# Interface mutations in a minibinder against a cyanobacterial cofactor biosynthesis protein

The starting design is an 86-residue helical minibinder modelled against a dinitrogenase iron-molybdenum cofactor biosynthesis domain-containing protein from Cyanobacteriota. All structures and binding effects described here are computed, and none is measured.

Target sequence: MITVRNSIRVAVATKGGGIVNEHFGHAKEFQIYEVNDAQATFLETRQVIPYCKGGYGEQSAMDDILQKLSDCTAVLVLKIGAGAEERLRTAGIEAVQVYDAIETAVLDFYEQWHEINSSTPIQEVQV

Starting binder sequence: NRRERMRRLLQQFREFAARLGSYKEAFLALLRFLREQGIITEEVEREQRDAVERSISDPKEIKSRFWNLMRRIPSSFFRAIFSFLQ

The predicted pose of the binder on its target:
């Protein structure tokens, strides 16, 4: 069987240093990586309205983030609250809590994604 | 090597879930085992249980939670986990 390898986009919350080390709610930006089975390539940085500033903007901040990450399969963060995680999941974006080098973390996520999506697509007939 | 064991763990979990007829029930049973064996704390078990109980139990989501949980567990415990899932 021919194996078709796809790339995915993964968003990362970082304070710098090549490490996943920023909280989802505090992030003012996300770095976007294109990831396949061999490499992770930095694409761009996307500016967002931080989710956890408090006050009137939290719903619109989440909508802004969801729109700006709509092409991403996952977002890697140091920490995330249950409500934000649920909102991301409902939009088809997996939140992964991790503290690691960015390259390592995104490549591990690609392997997870690939194993889950390429190994069991016919078993997933659950409505 | 570690990645290979992660892949084997995921496959074993799929088979376990198939035997139970539910990914959610398989994951909850695993959480109980891990807590009873002292492999995870009560806090971690509660965190994971609450997440699964609040969400729509999509099989892909459950498998992702399994993978990420196994990533946090020292590999020295993987033999016990393999035994439980068989």
């Amino acid at each position: 069987m021919i194996t078709v390898r796809n790339s995915i986009r993964v968003a990362v919350a970082t304070k710098g240093g090549g490490i996943v080390n920023e909280h989802f709610g505090h992030a003012k930006e996300f770095q976007i990586y294109e990831v396949n089975d061999a490499q992770a390539t930095f694409l761009e940085t996307r500016q967002v309205i931080p989710y956890c500033k408090g006050g009137y903007g939290e719903q619109s901040a989440m909508d802004d983030i969801l729109q700006k990450l709509s092409d991403c399969t996952a977002v890697l963060v140091l920490k995330i609250g249950a409500g934000a995680e649920e909102r991301l999941r409902t939009a088809g974006i997996e939140a992964v809590q991790v503290y690691d080098a960015i390259e390592t973390a995104v490549l591990d996520f690609y392997e997870q994604w690939h194993e889950i999506n390429s190994s069991t697509p016919i078993q997933e007939v659950q409505v | 090597n570690r990645r290979e064991r992660m892949r084997r763990l995921l496959q074993q979990f799929r088979e376990f879930a198939a035997r139970l007829g539910s990914y959610k029930e398989a994951f909850l049973a695993l959480l109980r085992f891990l807590r009873e064996q002292g492999i995870i704390t009560e806090e971690v078990e509660r965190e994971q249980r609450d997440a699964v109980e609040r969400s729509i139990s999509d099989p892909k989501e459950i498998k992702s939670r399994f993978w990420n949980l196994m990533r946090r567990i020292p590999s020295s415990f993987f033999r016990a986990i393999f035994s439980f899932l068989q």

The binder rests mainly on its helices 1 and 4. From helix 1, R3 and R7 form salt bridges with target E111 and E115. Along helix 4, K60 and K63 lie against target I116, S64 and N68 hydrogen-bond to the target strand residue E94, and W67 and R71 both reach target D108. Each variant is made from, and compared with, the best design so far.

## The loop before helix 4 and the contacts around target I116

S57G removes the side chain of a binder loop serine that has no stable target contact. Predicted affinity increases relative to the starting design, and G57 is retained. Glycine makes no stable contact either, so the interface does not explain the gain; the loop may benefit from the wider range of backbone angles open to glycine.

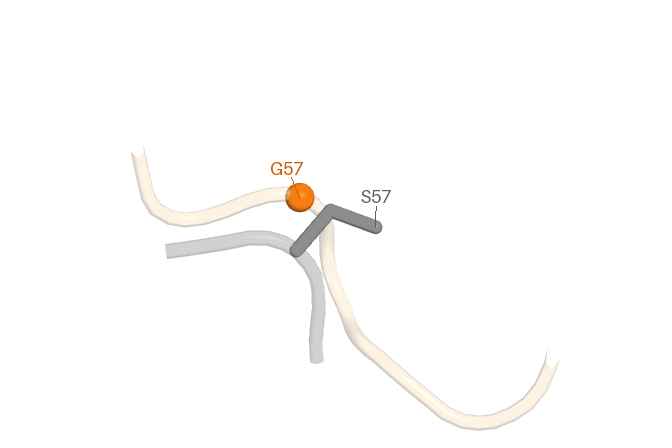
S57G is shown with the old residue in gray and the new in orange; target residues, blue in other close-ups, are too distant to appear. Dashes in these pictures mark polar contacts in a single prediction; the text goes by what most predictions agree on, which may be fewer bonds.

E47Q and E61T neutralize two binder glutamates: E47 hydrogen-bonds to target Q97, and E61 forms a salt bridge with target R89. On this prediction, the pair would make binding much weaker, and it is dropped. The variant cannot be placed reliably on the target. Losing the charge pair with R89 may contribute, but the two effects cannot be separated.

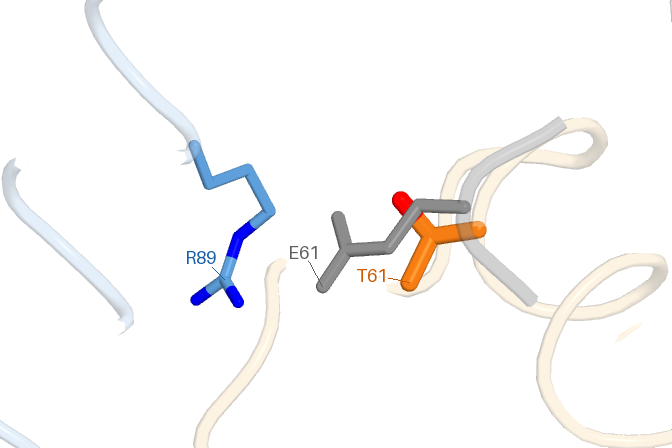
Binder mutation E61T is shown with target R89.

E4P changes a helix 1 residue with no persistent target contact, while K63L replaces a lysine lying against target I116. The mutant is classified as roughly neutral in predicted affinity and is not adopted. Binder P4 has no steady partner and L63 still meets I116, suggesting that leucine can stand in for the hydrocarbon part of lysine.

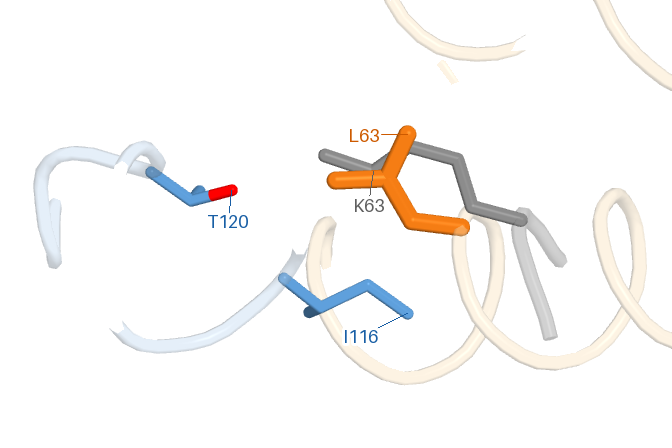
Binder mutation K63L is shown with target I116 and T120.

D50E lengthens a binder residue without a steady partner, and W67L replaces a tryptophan that hydrogen-bonds to target D108 and covers E111, Q112 and E115. Bearing these substitutions, the binder is predicted to bind more strongly, and both are carried forward. E50 remains unengaged, while L67 settles against target Q112 and I116. The binder shifts: R2, R3 and R14 gain salt bridges to target D100, D108 and E115, respectively, as R7 releases E115. Removing the bulky ring plausibly permits this repositioning, although D50E could contribute.

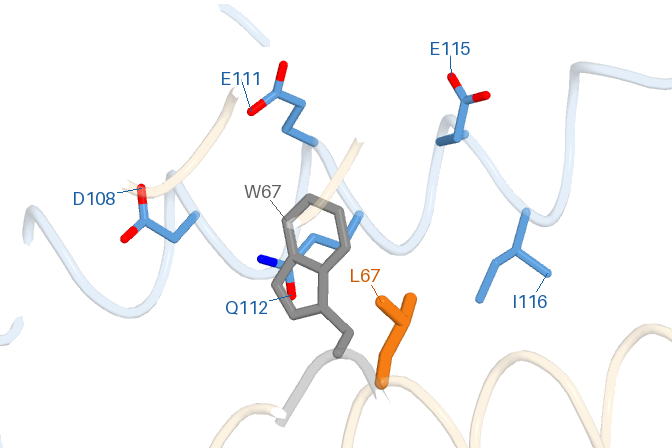
Binder mutation W67L is shown with target D108, E111, Q112, E115 and I116.

E47D shortens a binder side chain now resting on target A82, and K63L replaces a lysine that touches target I116 and pairs with E124. The predicted binding outcome, against the best design so far, is a gain, and both are kept. D47 and L63 preserve the A82 and I116 contacts without the salt bridge, and binder L10 replaces K60 against I116. The earlier neutral variant containing K63L hints that D47 matters more, but its companion mutation and pose differ.

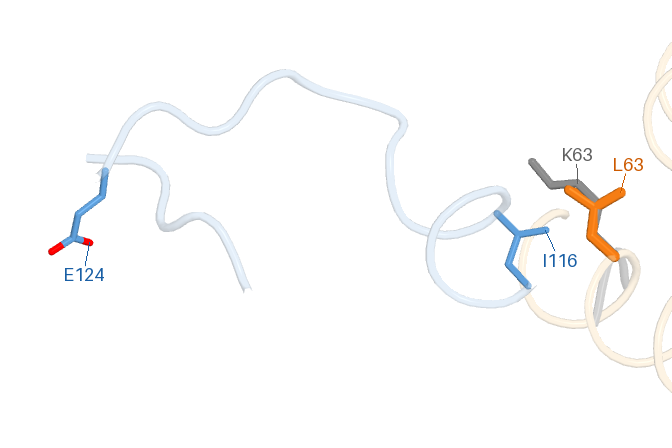
Binder mutation K63L is shown with target I116 and E124.

L67W restores tryptophan where the binder's leucine contacts target Q112 and I116. This variant gives a large predicted affinity loss, so L67 stays. W67 meets target E111 and Q112, and the binder moves, losing the R3 and R14 salt bridges to target D108 and E115. This isolated change supports the inference that a large ring here obstructs the preferred pose.

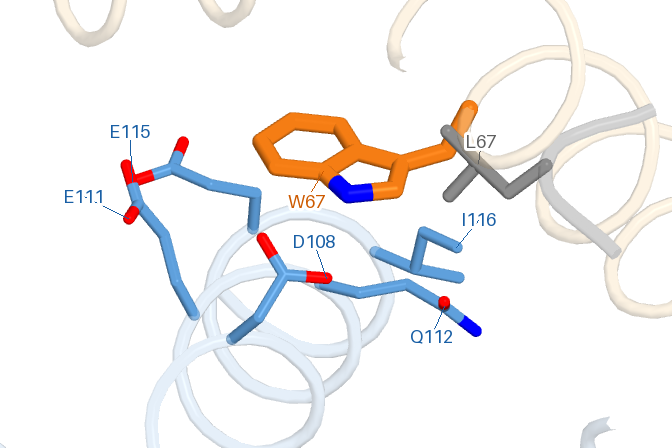
Binder mutation L67W is shown with target D108, E111, Q112, E115 and I116.

## The target strand and its flanking helices

N68Y replaces the binder asparagine that hydrogen-bonds to target E94. Predicted affinity decreases sharply relative to the best design so far, and N68 is retained. No dependable bound arrangement emerges. Tyrosine is probably too large to reproduce the short polar contact with the strand.

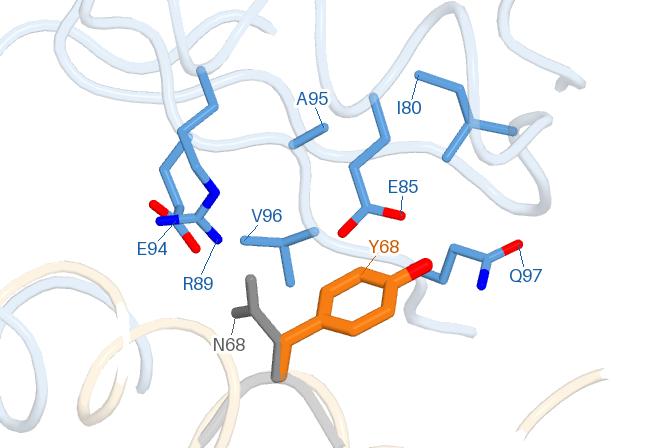
Binder mutation N68Y is overlaid on the earlier pose, with target residues including E85, R89, E94 and V96.

D47E and R72E alter binder residues that rest on target A82 and Q97, respectively. On this prediction, they would make binding far weaker, and neither is kept. E47 only grazes A82, while E72 hydrogen-bonds to Q97. Poorer packing at position 47 or a charge reversal facing an acidic target could be responsible.

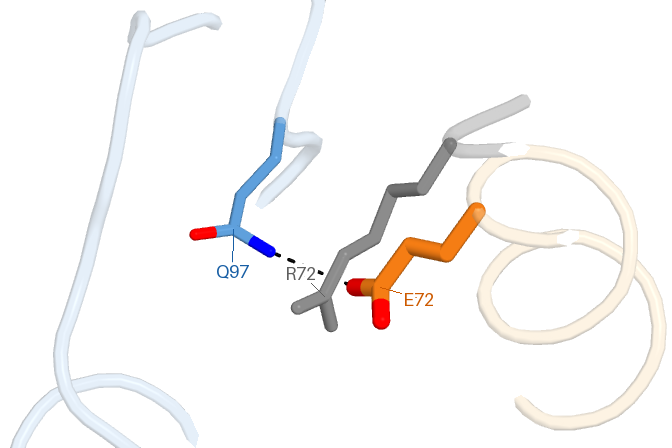
Binder mutation R72E is shown with target Q97.

R14Y and R71T remove two binder arginines: R14 pairs with target E115, and R71 touches target V96 and hydrogen-bonds to Q112. The prediction classifies this mutant as strongly affinity-reducing, and it is discarded. Its placement is uncertain. Both replacements give up a long, positive side chain that likely suits this acidic surface, and either could account for the loss.

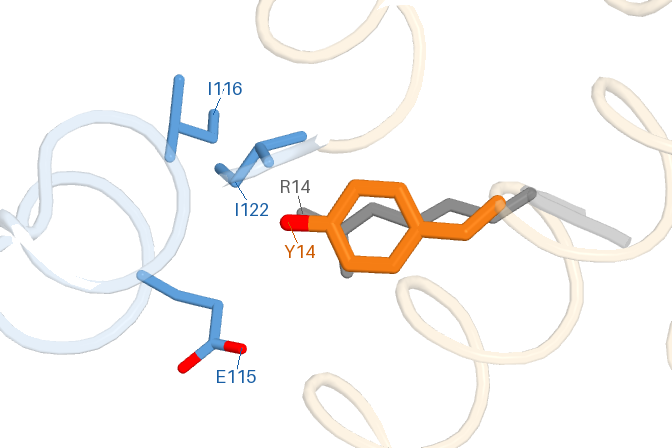
Binder mutation R14Y is shown with target E115, I116 and I122.

R65D reverses the charge of a binder arginine that pairs with target E86 and lies against the similarly charged R89; R72L replaces the arginine on target Q97. With both substitutions, the binder is expected to bind much less strongly, and they are set aside. The complex has no reliable geometry. Repulsion between D65 and target E86 is plausible, though R72L may also matter.

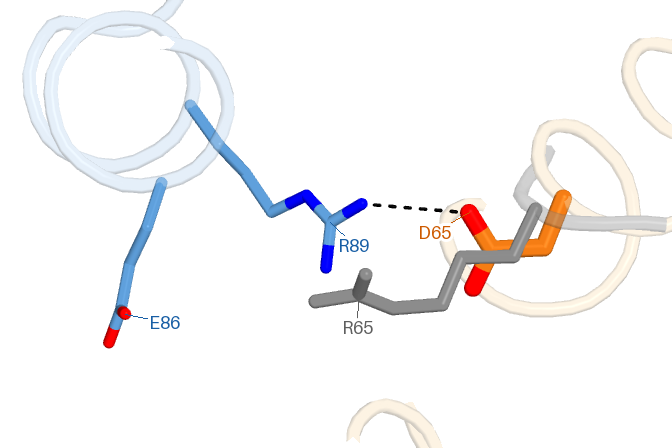
Binder mutation R65D is shown with target E86 and R89.

A51Y enlarges a binder alanine seated against target E86, and E61S shortens a glutamate that now only brushes target R89. The computed outcome is a large loss, leaving the best design so far unchanged. No convincing binding mode is found. Tyrosine may crowd E86, but both variants that remove E61 fare poorly, so that charge could also count.

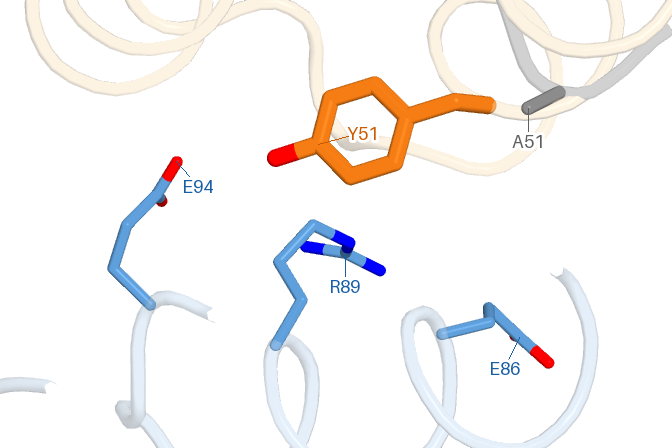
Binder mutation A51Y is shown with target E86, R89 and E94.

## The central face of helix 4

S64M replaces the binder serine that hydrogen-bonds to target E94. The variant gives approximate parity in predicted affinity and is not adopted. M64 lies against target E94, F109 and I116, so added packing may offset the missing hydrogen bond.

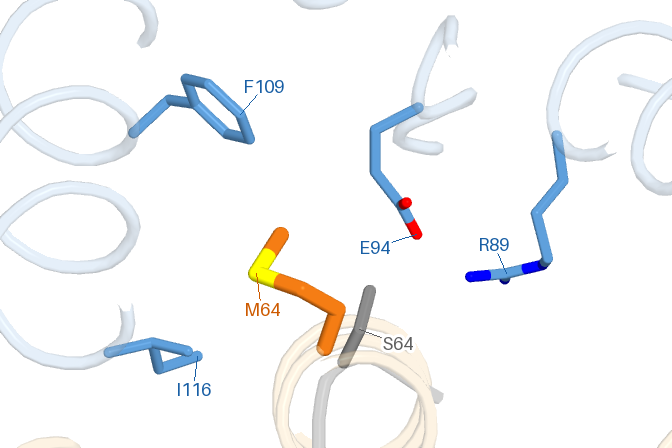
Binder mutation S64M is shown with target R89, E94, F109 and I116.

L67A trims the binder leucine that contacts target Q112 and I116. Predicted affinity increases relative to the best design so far, and A67 is carried forward. Alanine touches only Q112, but binder N68 gains a hydrogen bond to that residue, and K60 and E61 settle against target I116 and R89. The trend from tryptophan through leucine to alanine suggests that less bulk lets neighboring residues engage.

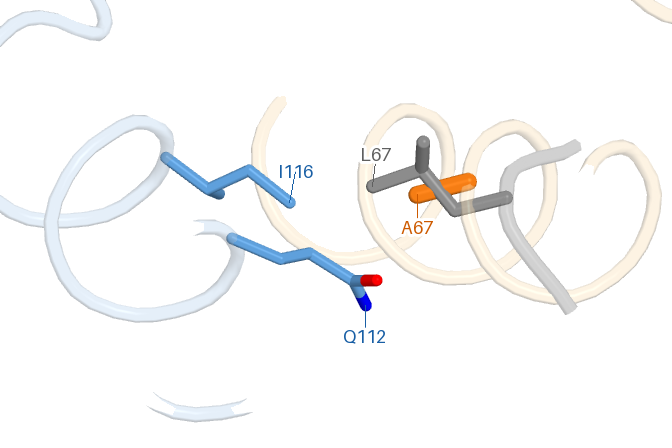
Binder mutation L67A is shown with target Q112 and I116.

K60R changes the binder lysine on target I116, while N68D charges an asparagine that hydrogen-bonds to target E94 and Q112 and touches V96. On this prediction, binding would be much weaker, and neither is retained. R60 adds hydrogen bonds to target N117 and the T120 backbone, but D68 loses the asparagine's contacts and sits near the negative target E85. Aspartate lacks the amide's hydrogen-bond donor, making N68D the likelier cause, although it is not tested alone.

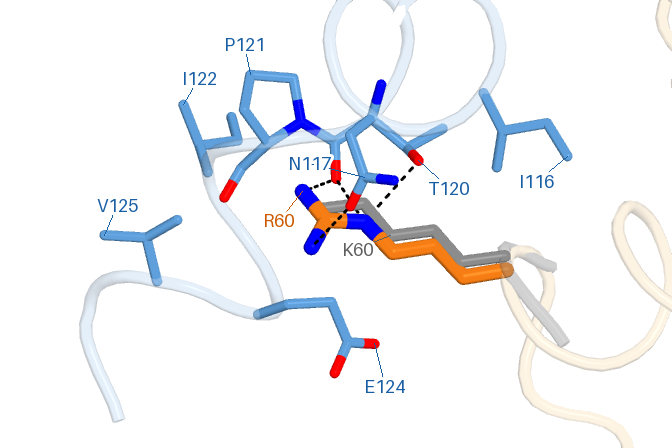
Binder mutation K60R is shown with target residues including I116, N117 and T120.

S64R puts arginine in place of the binder serine hydrogen-bonded to target E94. The mutant is classified as strongly reducing predicted affinity, and S64 stays. R64 forms a salt bridge with E94 and touches target I116, yet binder L10 and R14 lose contacts with target E115, and N68 loses its bond to Q112. Since methionine is tolerated, arginine's charge or extra reach may be what disturbs the interface.

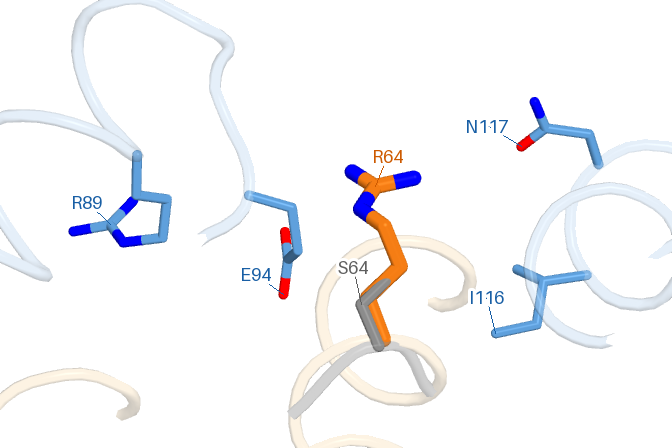
Binder mutation S64R is shown with target R89, E94, I116 and N117.

R65Y and N68R replace the binder arginine at target E86 and R89 and the asparagine at target E94, V96 and Q112. Carrying both, the binder is predicted to bind far less strongly, and the pair is dropped. Its position on the target is unresolved. A lost salt bridge at 65 and crowding at 68 are both plausible causes.

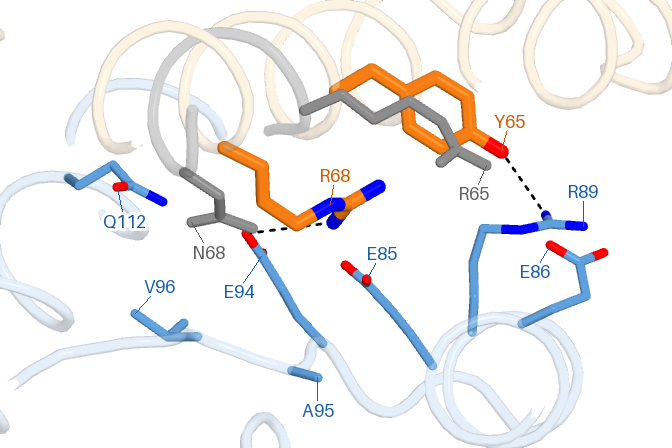
Binder mutations R65Y and N68R are shown with target residues including E86, R89, E94, V96 and Q112.

R65G removes the binder side chain that pairs with target E86 and leans on R89. Against the best design so far, the modelled outcome is a large loss, and R65 is kept. G65 makes no stable contact. Binder R54 takes up E86, but N68 loses its bond to target Q112 and R71 its packing against D108. The missing arginine contacts and glycine's tendency to weaken helices may both contribute.

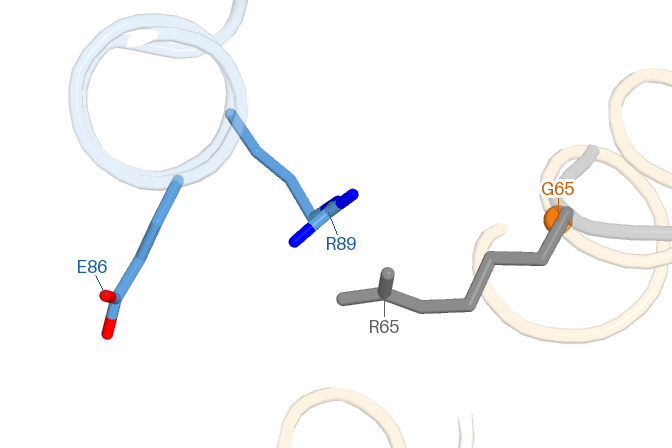
Binder mutation R65G is shown with target E86 and R89.

## The interface as a whole

The best design overall carries E47D, D50E, S57G, K63L and W67A, and is predicted to bind far better than the starting design, with a confidently modelled interface.

Final binder sequence: NRRERMRRLLQQFREFAARLGSYKEAFLALLRFLREQGIITEEVERDQREAVERSIGDPKEILSRFANLMRRIPSSFFRAIFSFLQ

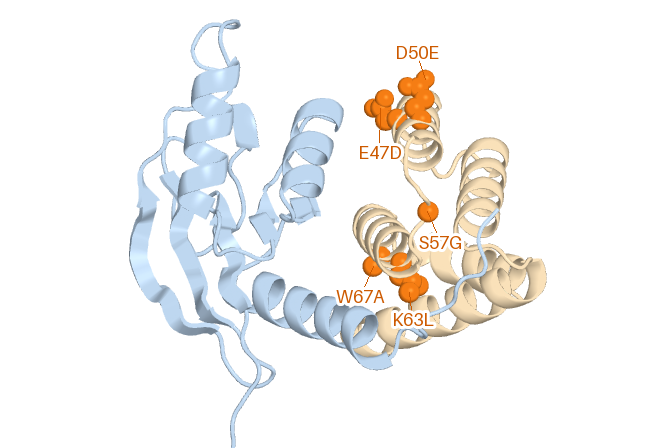
The final complex is shown with the target in pale blue, the binder in pale orange and side chains that differ from the start as orange spheres.

The predictions favor a binder that meets the target's acidic D100, D108, E111 and E115 with arginines, here at positions 2, 3, 7 and 14, and surrounds target I116 with the hydrocarbon portions of L10, K60 and L63. On helix 4, they favor a small residue at 67, asparagine at 68 to link target E94 and Q112, and arginine at 65 opposite target E86. Serine or methionine suits position 64, and glycine suits loop position 57. Support for binder R14, D47, A51, E61, R71 and R72 is less direct because it comes from paired mutations.

The predictions disfavor an aromatic ring at 67 or 68, arginine at 64, glycine at 65 and, more tentatively, acidic residues at 65, 68 or 72. Overall, they favor side chains that let helices 1 and 4 engage together over those that add a local contact at the expense of others.